Design review of a minibinder against a thioesterase domain-containing protein

The binder covered a stretch of β-strands and adjoining loops on the surface of its target, a thioesterase domain-containing protein. No binding was measured for this review: every structure and outcome was a prediction.

Target sequence: MSQPEHLRSDYRHFQPITTRWHDNDIYGHVNNVVYYGYFDSAVNAYLIERGGLDIHEGGVVGFVVSSSCDYFASIAFPDRIEVGLRVGKLGNSSVQYELAIFKQGEDEACAAGRFVHVFVDRESNRPVPIPEALRAALAELVVAG

Starting binder, 63 residues: SIKDFKLEEFKKLSKEEQKEFLEYLKEQAEKNGYSEEETDSIMKYFPDNPEFVFEFFMNEIFN

Predicted complex (target, then binder):
């Protein structure tokens, strides 16, 4: 048997996420759409807190151009979860994030996602080189593969 | 050379010429670490946002 590809030890940064009553769908599990909100929160929290992303005054913003998620096990409120984050590719204007959801105390991911951000000029929406502080913070998360 | 091709020159191309050029860039980006799924997602911004697609691919291939 091959081992799971998405173990907690494979990720560089972890963002706690609070599941909410409203996250559950009628079947009693977190709706797939909500997972993208968890991923988006984790990425942006890292960019703000570690990378110095200025969401109010900054001239550069991250724009999601591609997103996907594979689901391995369900999650539900009130599970305690965290999003594991790593960078698969750090480009000139873009970042390929690799994300996973872990329940508290579990080493195997319940889901794995992939986001592509393009950093753009806020006014023009043109791609621009990743600002130095953001690049340095993202470089800490790069994995060899 | 392709890496020196400017946005202003791209904008003067017909829509058909733009699409052919972007398909070439798409292939180069795939050789440079992007999956086909990811590049297809970028291509969805054409024809409505041709400048975004052009600049994305040029930045990721040559810079």
């Amino acid at each position: 048997m091959s081992q799971p590809e998405h173990l907690r030890s494979d990720y560089r940064h972890f963002q706690p996420i609070t599941t909410r009553w409203h996250d559950n769908d009628i079947y009693g599990h977190v709706n797939n759409v909500v997972y993208y909100g968890y991923f988006d929160s984790a990425v942006n929290a890292y960019l703000i807190e570690r990378g110095g992303l200025d969401i109010h005054e900054g001239g550069v913003v991250g724009f999601v151009v591609s997103s996907s998620c594979d689901y391995f096990a369900s999650i539900a409120f009130p599970d305690r979860i965290e999003v594991g984050l790593r960078v698969g590719k750090l480009g000139n204007s873009s970042v390929q994030y690799e994300l996973a959801i872990f329940k508290q105390g579990e080493d195997e991911a319940c889901a794995a996602g992939r986001f592509v951000h393009v950093f753009v000029d806020r006014e023009s929406n043109r791609p621009v080189p990743i600002p130095e502080a953001l690049r340095a913070a993202l470089a800490e998360l790069v994995v060899a593969g | 050379s392709i890496k020196d091709f400017k946005l202003e020159e791209f904008k003067k191309l017909s829509k058909e010429e733009q699409k052919e050029f972007l398909e070439y860039l798409k292939e180069q980006a795939e050789k440079n670490g992007y999956s086909e799924e990811e590049t297809d997602s970028i291509m969805k911004y054409f024809p409505d946002n041709p400048e975004f697609v052009f600049e994305f691919f040029m930045n990721e291939i040559f810079n």

Each variant was made from, and compared with, the baseline, meaning the best binder up to that point.

1. Phe52 to Met, Glu55 to Gln and Phe56 to Tyr changed helix 4 of the starting binder, which could not be placed reliably on the target. The variant's predicted affinity decreased, and the mutations were dropped. Its placement was also uncertain, so no contact could explain the decline.

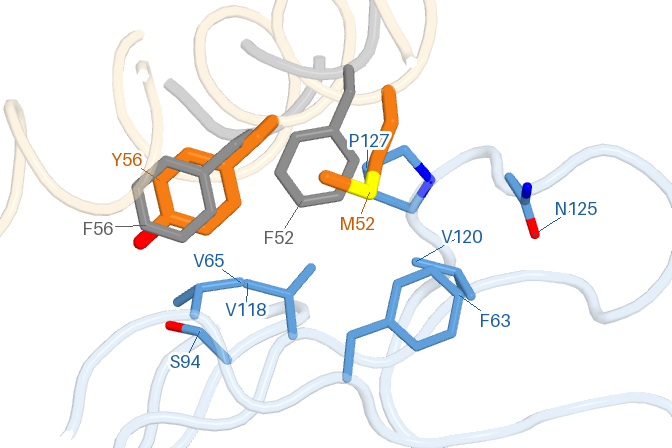
Phe52 to Met and Phe56 to Tyr, with old side chains in gray, new ones in orange, and target residues including Phe63, Val118 and Pro127 in blue. These views use one predicted model apiece and draw its polar contacts as dashes; a bond that most other predictions lack is treated as absent in the text.

2. Asn59 to Gly and Ile61 to Leu also lay in helix 4, where the original contacts were unknown. This variant probably bound more strongly, according to the prediction, and became the baseline. It now had a defined position, with Gly59 grazing target Asn92 and Leu61 making no consistent contact. Removing a side chain may have let the helix approach that target loop, but neither mutation was tested alone.

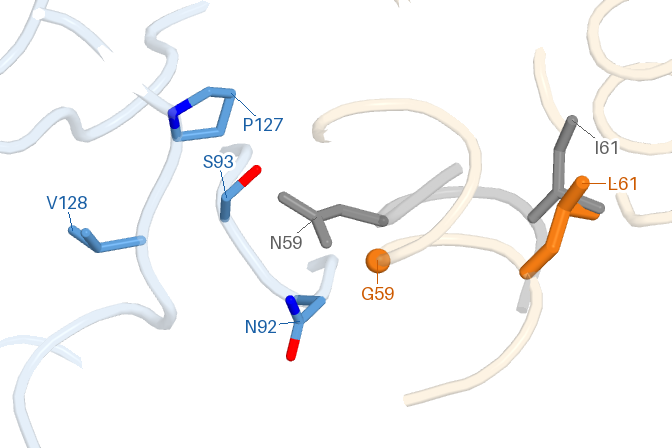
Asn59 to Gly and Ile61 to Leu, with target Asn92, Ser93, Pro127 and Val128.

3. Ser41 to Gly removed a helix 3 side chain that brushed target Val65 and Ser66. With it in place, modelled binding was about the same, and the baseline stood. Gly41 brushed only Val65, while binder Ser35 and Glu37 gained hydrogen bonds to target Gln96 and Ser68, respectively, without evident benefit.

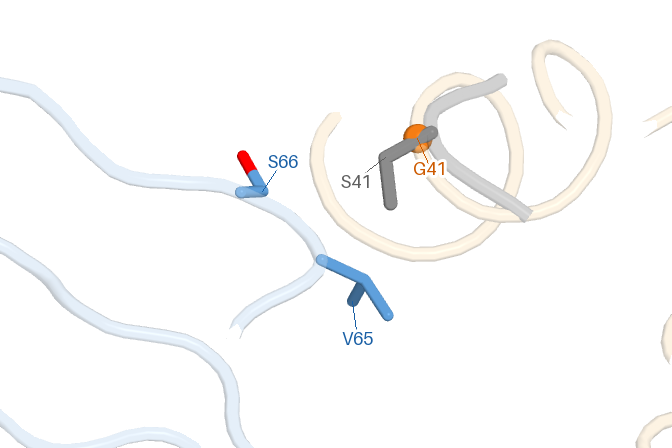
Ser41 to Gly, with target Val65 and Ser66.

4. Glu60 to Arg reversed the charge of a helix 4 residue that lay against target Asn92 and hydrogen-bonded to the Asn92 and Ser93 backbone and the Ser93 side chain. Introducing it was predicted to weaken binding, so Glu60 stayed. The variant had no dependable placement. A carboxylate can accept hydrogen bonds from backbone amides, a role that arginine, a longer side chain and a donor, probably could not fill.

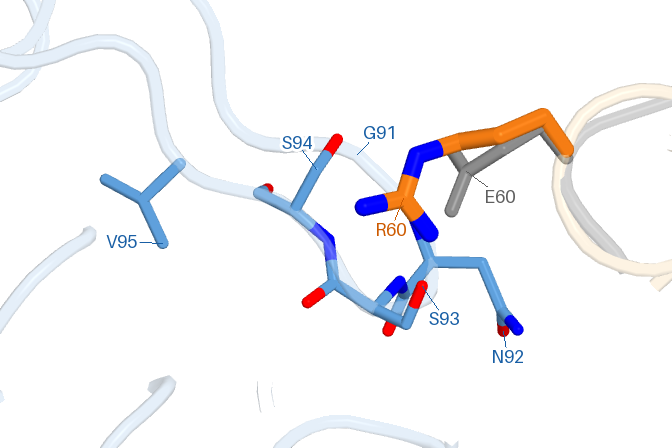
Glu60 to Arg, overlaid on the baseline pose, with target Gly91 through Val95.

5. Tyr45 to Phe took the hydroxyl off a helix 3 ring resting on target Val65. Predicted affinity was roughly maintained, and the mutation was not kept. Phe45 reached target Phe63 as well as Val65, suggesting that either ring suited this hydrophobic patch in this baseline.

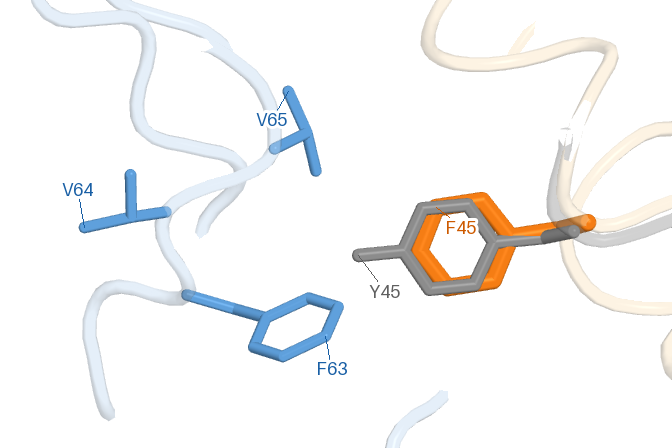
Tyr45 to Phe, with target Phe63, Val64 and Val65.

6. Tyr34 to Phe altered a binder loop residue that leaned on target Lys89. The variant was expected to bind about as strongly, leaving the baseline unchanged. The contact persisted, presumably because it depended on the ring meeting the lysine's hydrocarbon stem and did not need the hydroxyl.

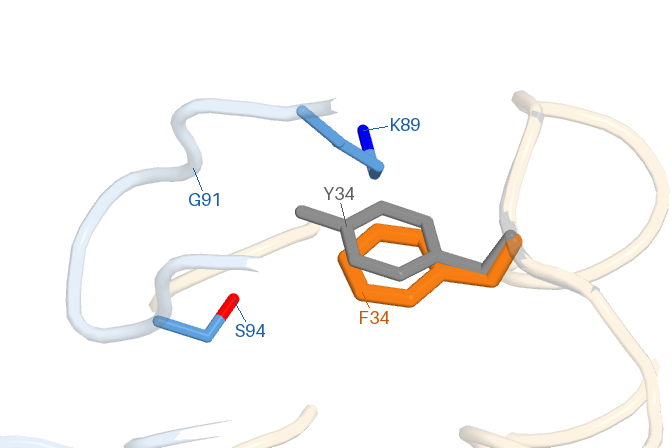
Tyr34 to Phe, with target Lys89, Gly91 and Ser94.

7. Phe52 to Val shrank a helix 4 residue that sat against target Val118 and Pro127. With valine in place, computed binding was much the same, and Phe52 stayed. Val52 met target Arg126 and Pro127, while binder Glu55 stopped packing against both. The binder backbone gained hydrogen bonds from Asn32 to target Lys89 and from Gly33 to target Gln96 and Arg114, possibly offsetting the lost packing.

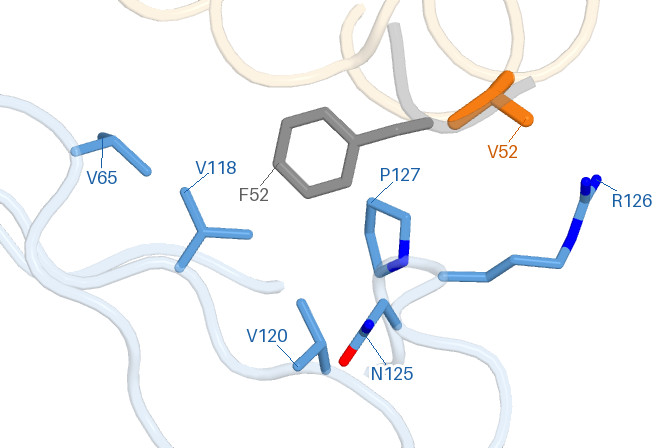
Phe52 to Val, with target residues including Val118, Arg126 and Pro127.

8. Tyr34 to Phe and Ser41 to Gly were combined with Val53 to Gly in helix 4. Tyr34 had rested on target Lys89, Ser41 had skimmed target Val65 and Ser66, and Val53 had no regular partner. Together, the mutations were predicted to improve binding, and all three were carried forward. Phe34 kept Lys89, Gly41 skimmed Val65, and Gly53 remained unengaged. Binder Glu38 gained a salt bridge to target Arg114, Gly33 a backbone hydrogen bond to target Gln96, and Phe46 contact with target Phe63, while Phe52 and Glu55 lost their packing against target Val118 and Arg126, respectively. The first two mutations had been neutral alone, so either Gly53 or the combination may have reseated the binder.

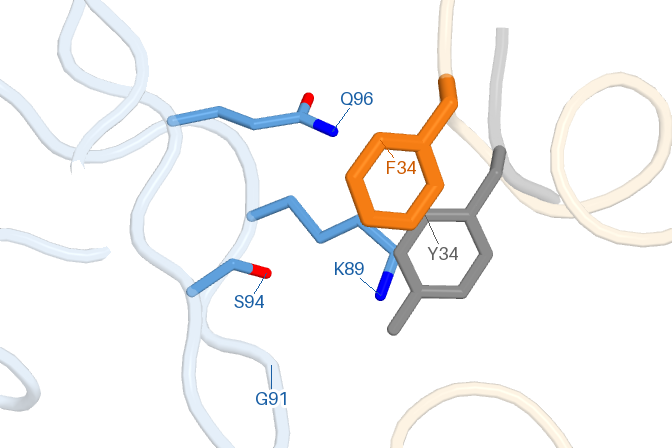
Tyr34 to Phe, with target Lys89, Gly91, Ser94 and Gln96.

9. Glu37 to Lys reversed a helix 3 charge in marginal contact with target Ser66. The variant's predicted affinity increased, making it the baseline. Lys37 hydrogen-bonded to the backbone of target Ser67, binder Asn63 settled against target Asn92, and binder Phe46 left target Phe63. The likely advantage was that lysine can donate a hydrogen bond to a strand's exposed carbonyl, which glutamate cannot.

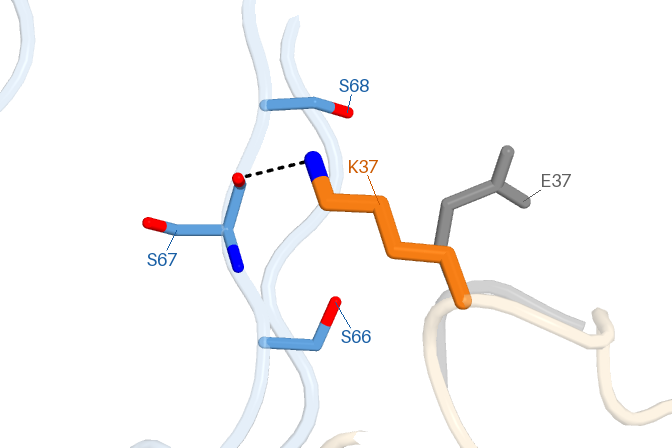
Glu37 to Lys, with target Ser66, Ser67 and Ser68.

10. Tyr45 to Asn and Phe46 to Trp in helix 3 accompanied Phe56 to Pro in helix 4. Tyr45 had covered target Phe63 and Val65, Phe46 had grazed target Asn125, and Phe56 had nestled against target Ser93, Ser94, Val118 and Pro127. The variant was expected to bind far less strongly and was discarded. No trustworthy placement emerged. Losing two aromatic contacts and putting proline in a helix were plausible causes, though their effects could not be separated.

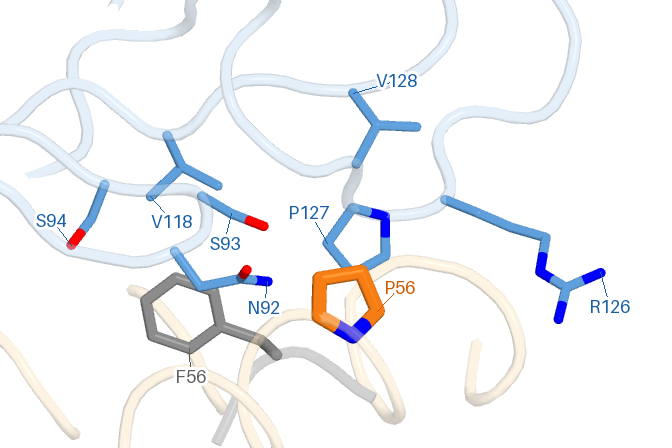
Phe56 to Pro, overlaid on the baseline pose, with target residues including Ser93, Ser94, Val118 and Pro127.

11. Asn32 to Pro, at a loop position just touching target Lys89, was paired with Tyr45 to Phe, over target Phe63 and Val65. With both in place, modelled binding was far worse, and neither was kept. Pro32 had no lasting contact, and Phe45 retained both partners. Binder Phe46 regained target Phe63 and Glu51 formed a salt bridge with target Arg126, while Asn63 lost target Asn92. Proline may have distorted the loop, but it was not tested alone.

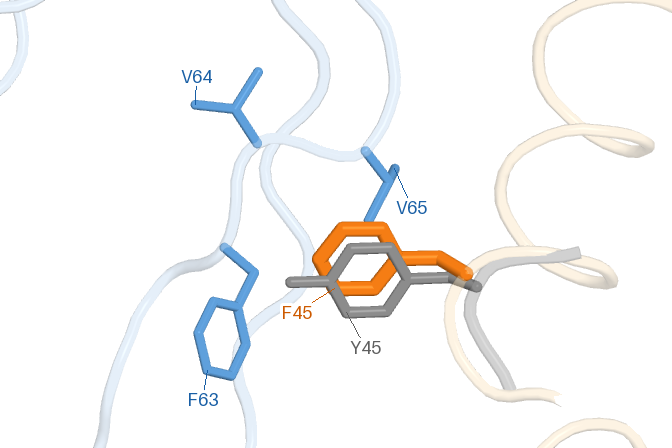
Tyr45 to Phe, with target Phe63, Val64 and Val65.

12. Phe34 to Tyr restored the hydroxyl beside target Lys89, and Glu55 to Lys replaced a residue that paired with target Arg126 and lay against Pro127. Introducing the two was predicted to weaken binding greatly, so the baseline stood. The variant's position was unresolved. Because the rings at position 34 had earlier been interchangeable, repulsion between Lys55 and the target arginine was a reasonable but unproven explanation.

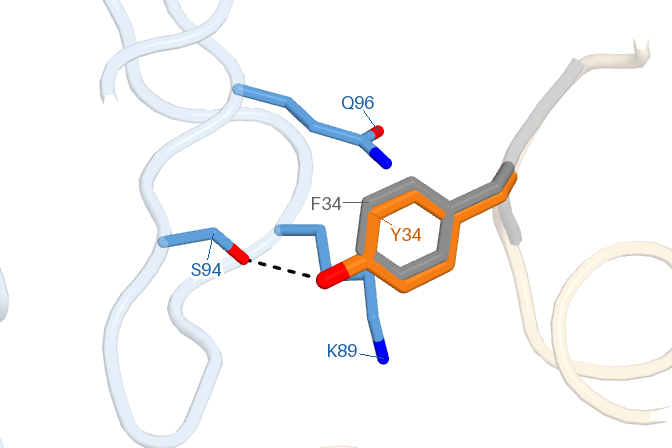
Phe34 to Tyr, with target Lys89, Ser94 and Gln96.

13. Ile42 to Leu, Phe56 to Ile and Glu60 to Leu came together. Ile42, in helix 3, had touched target Val65, and Phe56 had covered target Ser93, Ser94, Val118 and Pro127. Glu60 had rested on target Gly91 and Asn92, hydrogen-bonding to the backbone of Asn92 through Ser94 and the Ser94 side chain. Predicted affinity fell sharply, and the variant was dropped. It could not be placed reliably. Leucine cannot make glutamate's hydrogen bonds, although altered packing at the other positions may also have contributed.

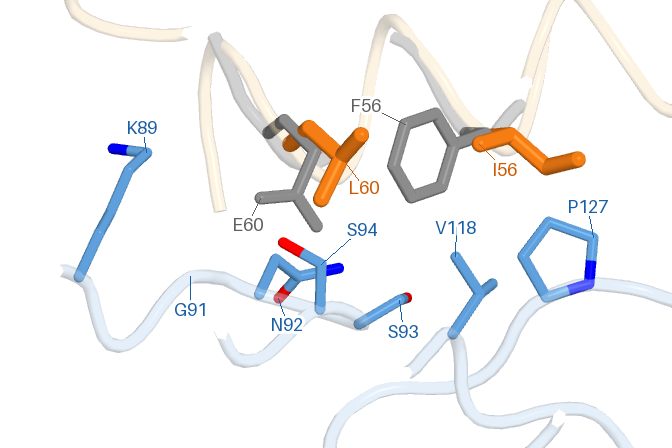
Glu60 to Leu and Phe56 to Ile, overlaid on the baseline pose, with target residues including Asn92, Ser93, Ser94 and Val118.

14. Pro47 to Ala changed a loop residue with no persistent target contact. The variant probably bound more strongly, as modelled, and became the baseline. Ala47 likewise had no partner, but binder Phe46 now met target Val118 and Pro127, and Phe34 reached target Ser94. Binder Phe52 lost target Val120, and Glu55 lost target Pro127. A less constrained loop may have let the neighboring Phe46 settle onto hydrophobic surface.

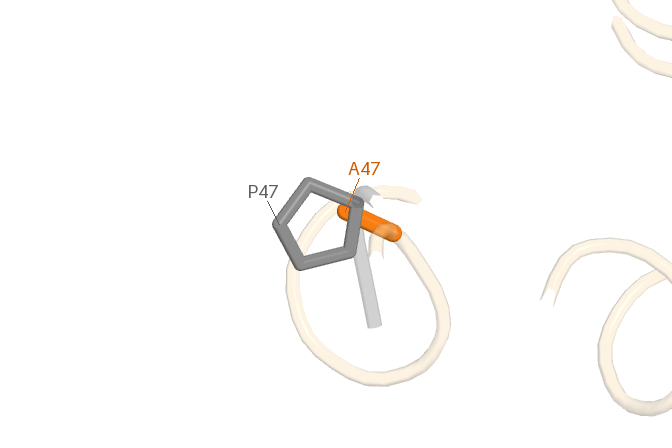
Pro47 to Ala, with no target residue near enough to draw.

15. Phe21 to Val reduced a helix 2 side chain that did not engage the target. With it in place, computed binding was about the same, and it was not adopted. Val21 did not engage the target either, which may explain the tolerance, although binder Glu38 lost its hydrogen bond to target Gln96.

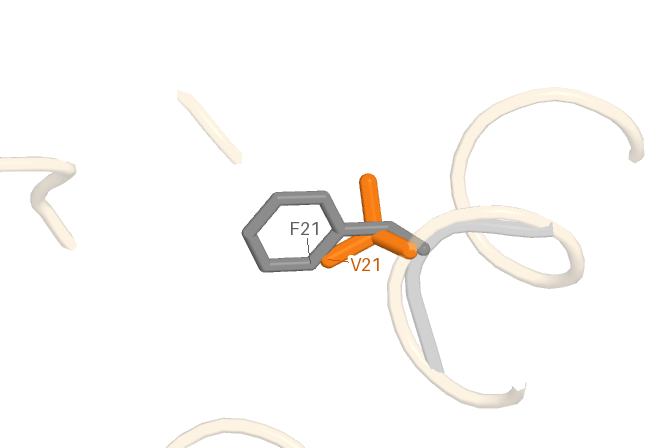
Phe21 to Val, with no target residue within drawing range.

16. Glu38 to Phe was combined with Phe52 to Ser. Glu38, in helix 3, had lain against target Ser66 and Val116, with a hydrogen bond to Gln96 and a salt bridge to Arg114. Phe52 had covered target Asn125, Arg126 and Pro127. Introducing both was predicted to weaken binding severely, and neither was retained. No reliable pose remained. Phenylalanine could not supply the polar bonds and serine offered little packing surface, so either could have been responsible.

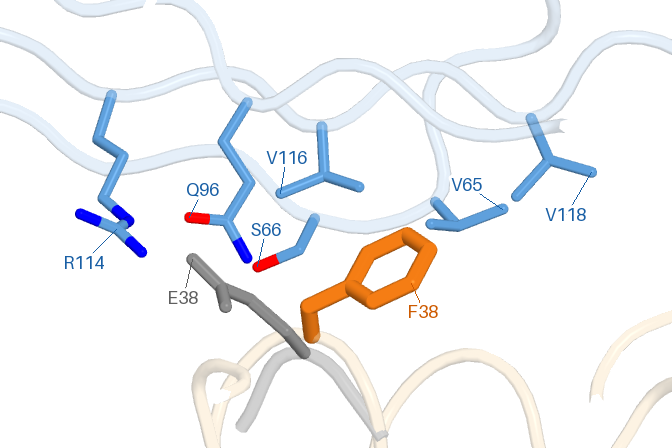
Glu38 to Phe, overlaid on the baseline pose, with target residues including Ser66, Gln96, Arg114 and Val116.

17. Asn49 to His altered a loop residue without a regular target partner. Predicted affinity was essentially maintained, and the baseline stood. His49 found no partner either, suggesting that this side chain contributed little to the interface.

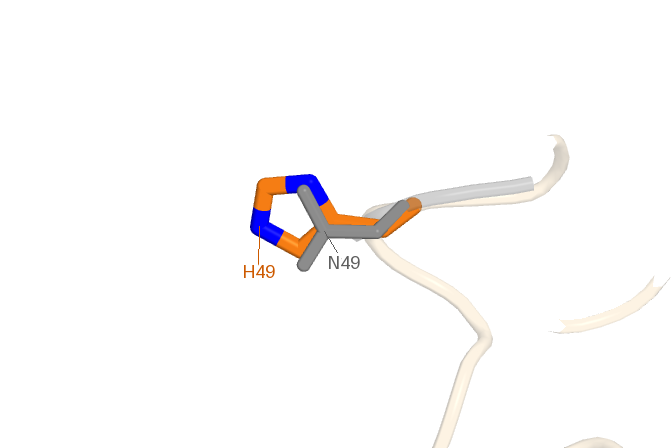
Asn49 to His, with no target residue close enough to show.

18. Tyr45 to Phe was tried again, with the tyrosine now resting on target Phe63, Val65 and Val120. The variant was expected to bind more strongly and was kept. Phe45 had the same partners. The setting, which included Val120 unlike that of variant 5, may have become more hydrophobic, making a hydroxyl costlier to bury.

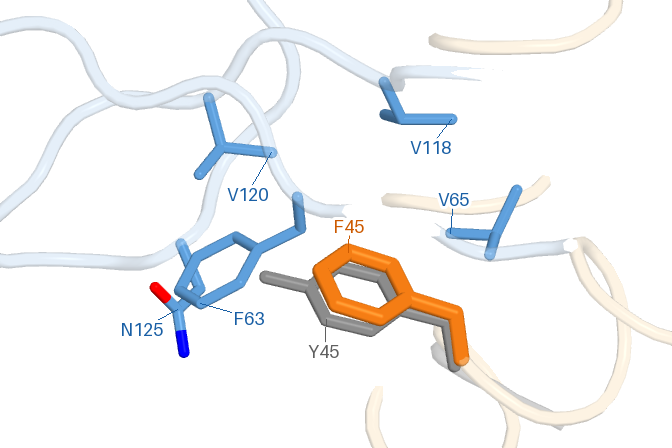
Tyr45 to Phe, with target residues including Phe63, Val65 and Val120.

Variant 18 was the best design, with a confidently modelled interface and far better predicted binding than the start. It carried Tyr34 to Phe, Glu37 to Lys, Ser41 to Gly, Tyr45 to Phe, Pro47 to Ala, Val53 to Gly, Asn59 to Gly and Ile61 to Leu.

Final sequence: SIKDFKLEEFKKLSKEEQKEFLEYLKEQAEKNGFSEKETDGIMKFFADNPEFGFEFFMGELFN

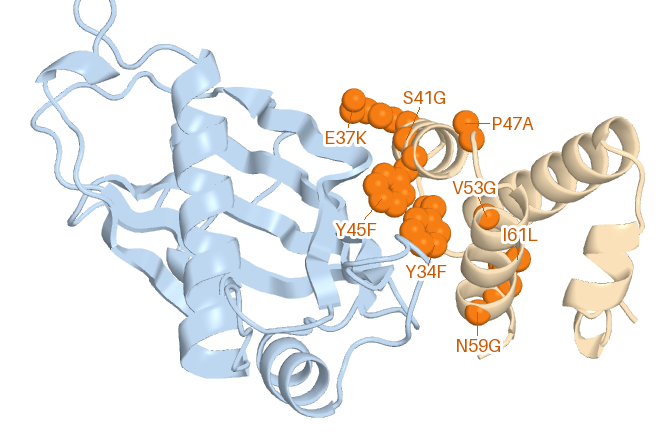
The whole final complex, with the target in pale blue, the binder in pale orange, and side chains that differ from the start as orange spheres.

The predictions favored a binder with an aromatic center: Phe45 on target Phe63, Val65 and Val120; Phe46 and Phe56 on target Val118 and Pro127; and Phe52 along target Asn125 through Pro127, although valine was tolerated at position 52 in an earlier baseline. Another ring, at binder position 34, covered target Lys89.

Around these, they favored matched polar groups: Glu60 bonding to the backbone of target Asn92 through Ser94, Glu38 to target Gln96 and Arg114, Glu55 to target Arg126, and Lys37 to the backbone of target Ser67. The backbone of binder Gly33 also bonded to target Gln96.

The predictions disfavored arginine at binder position 60 and preferred alanine to proline at 47. They also went against variants that removed the other interface glutamates, replaced Phe56, or put proline at 32 or 56, though that evidence came only from combined mutations. Neutral mutations merited another look once their surroundings had changed.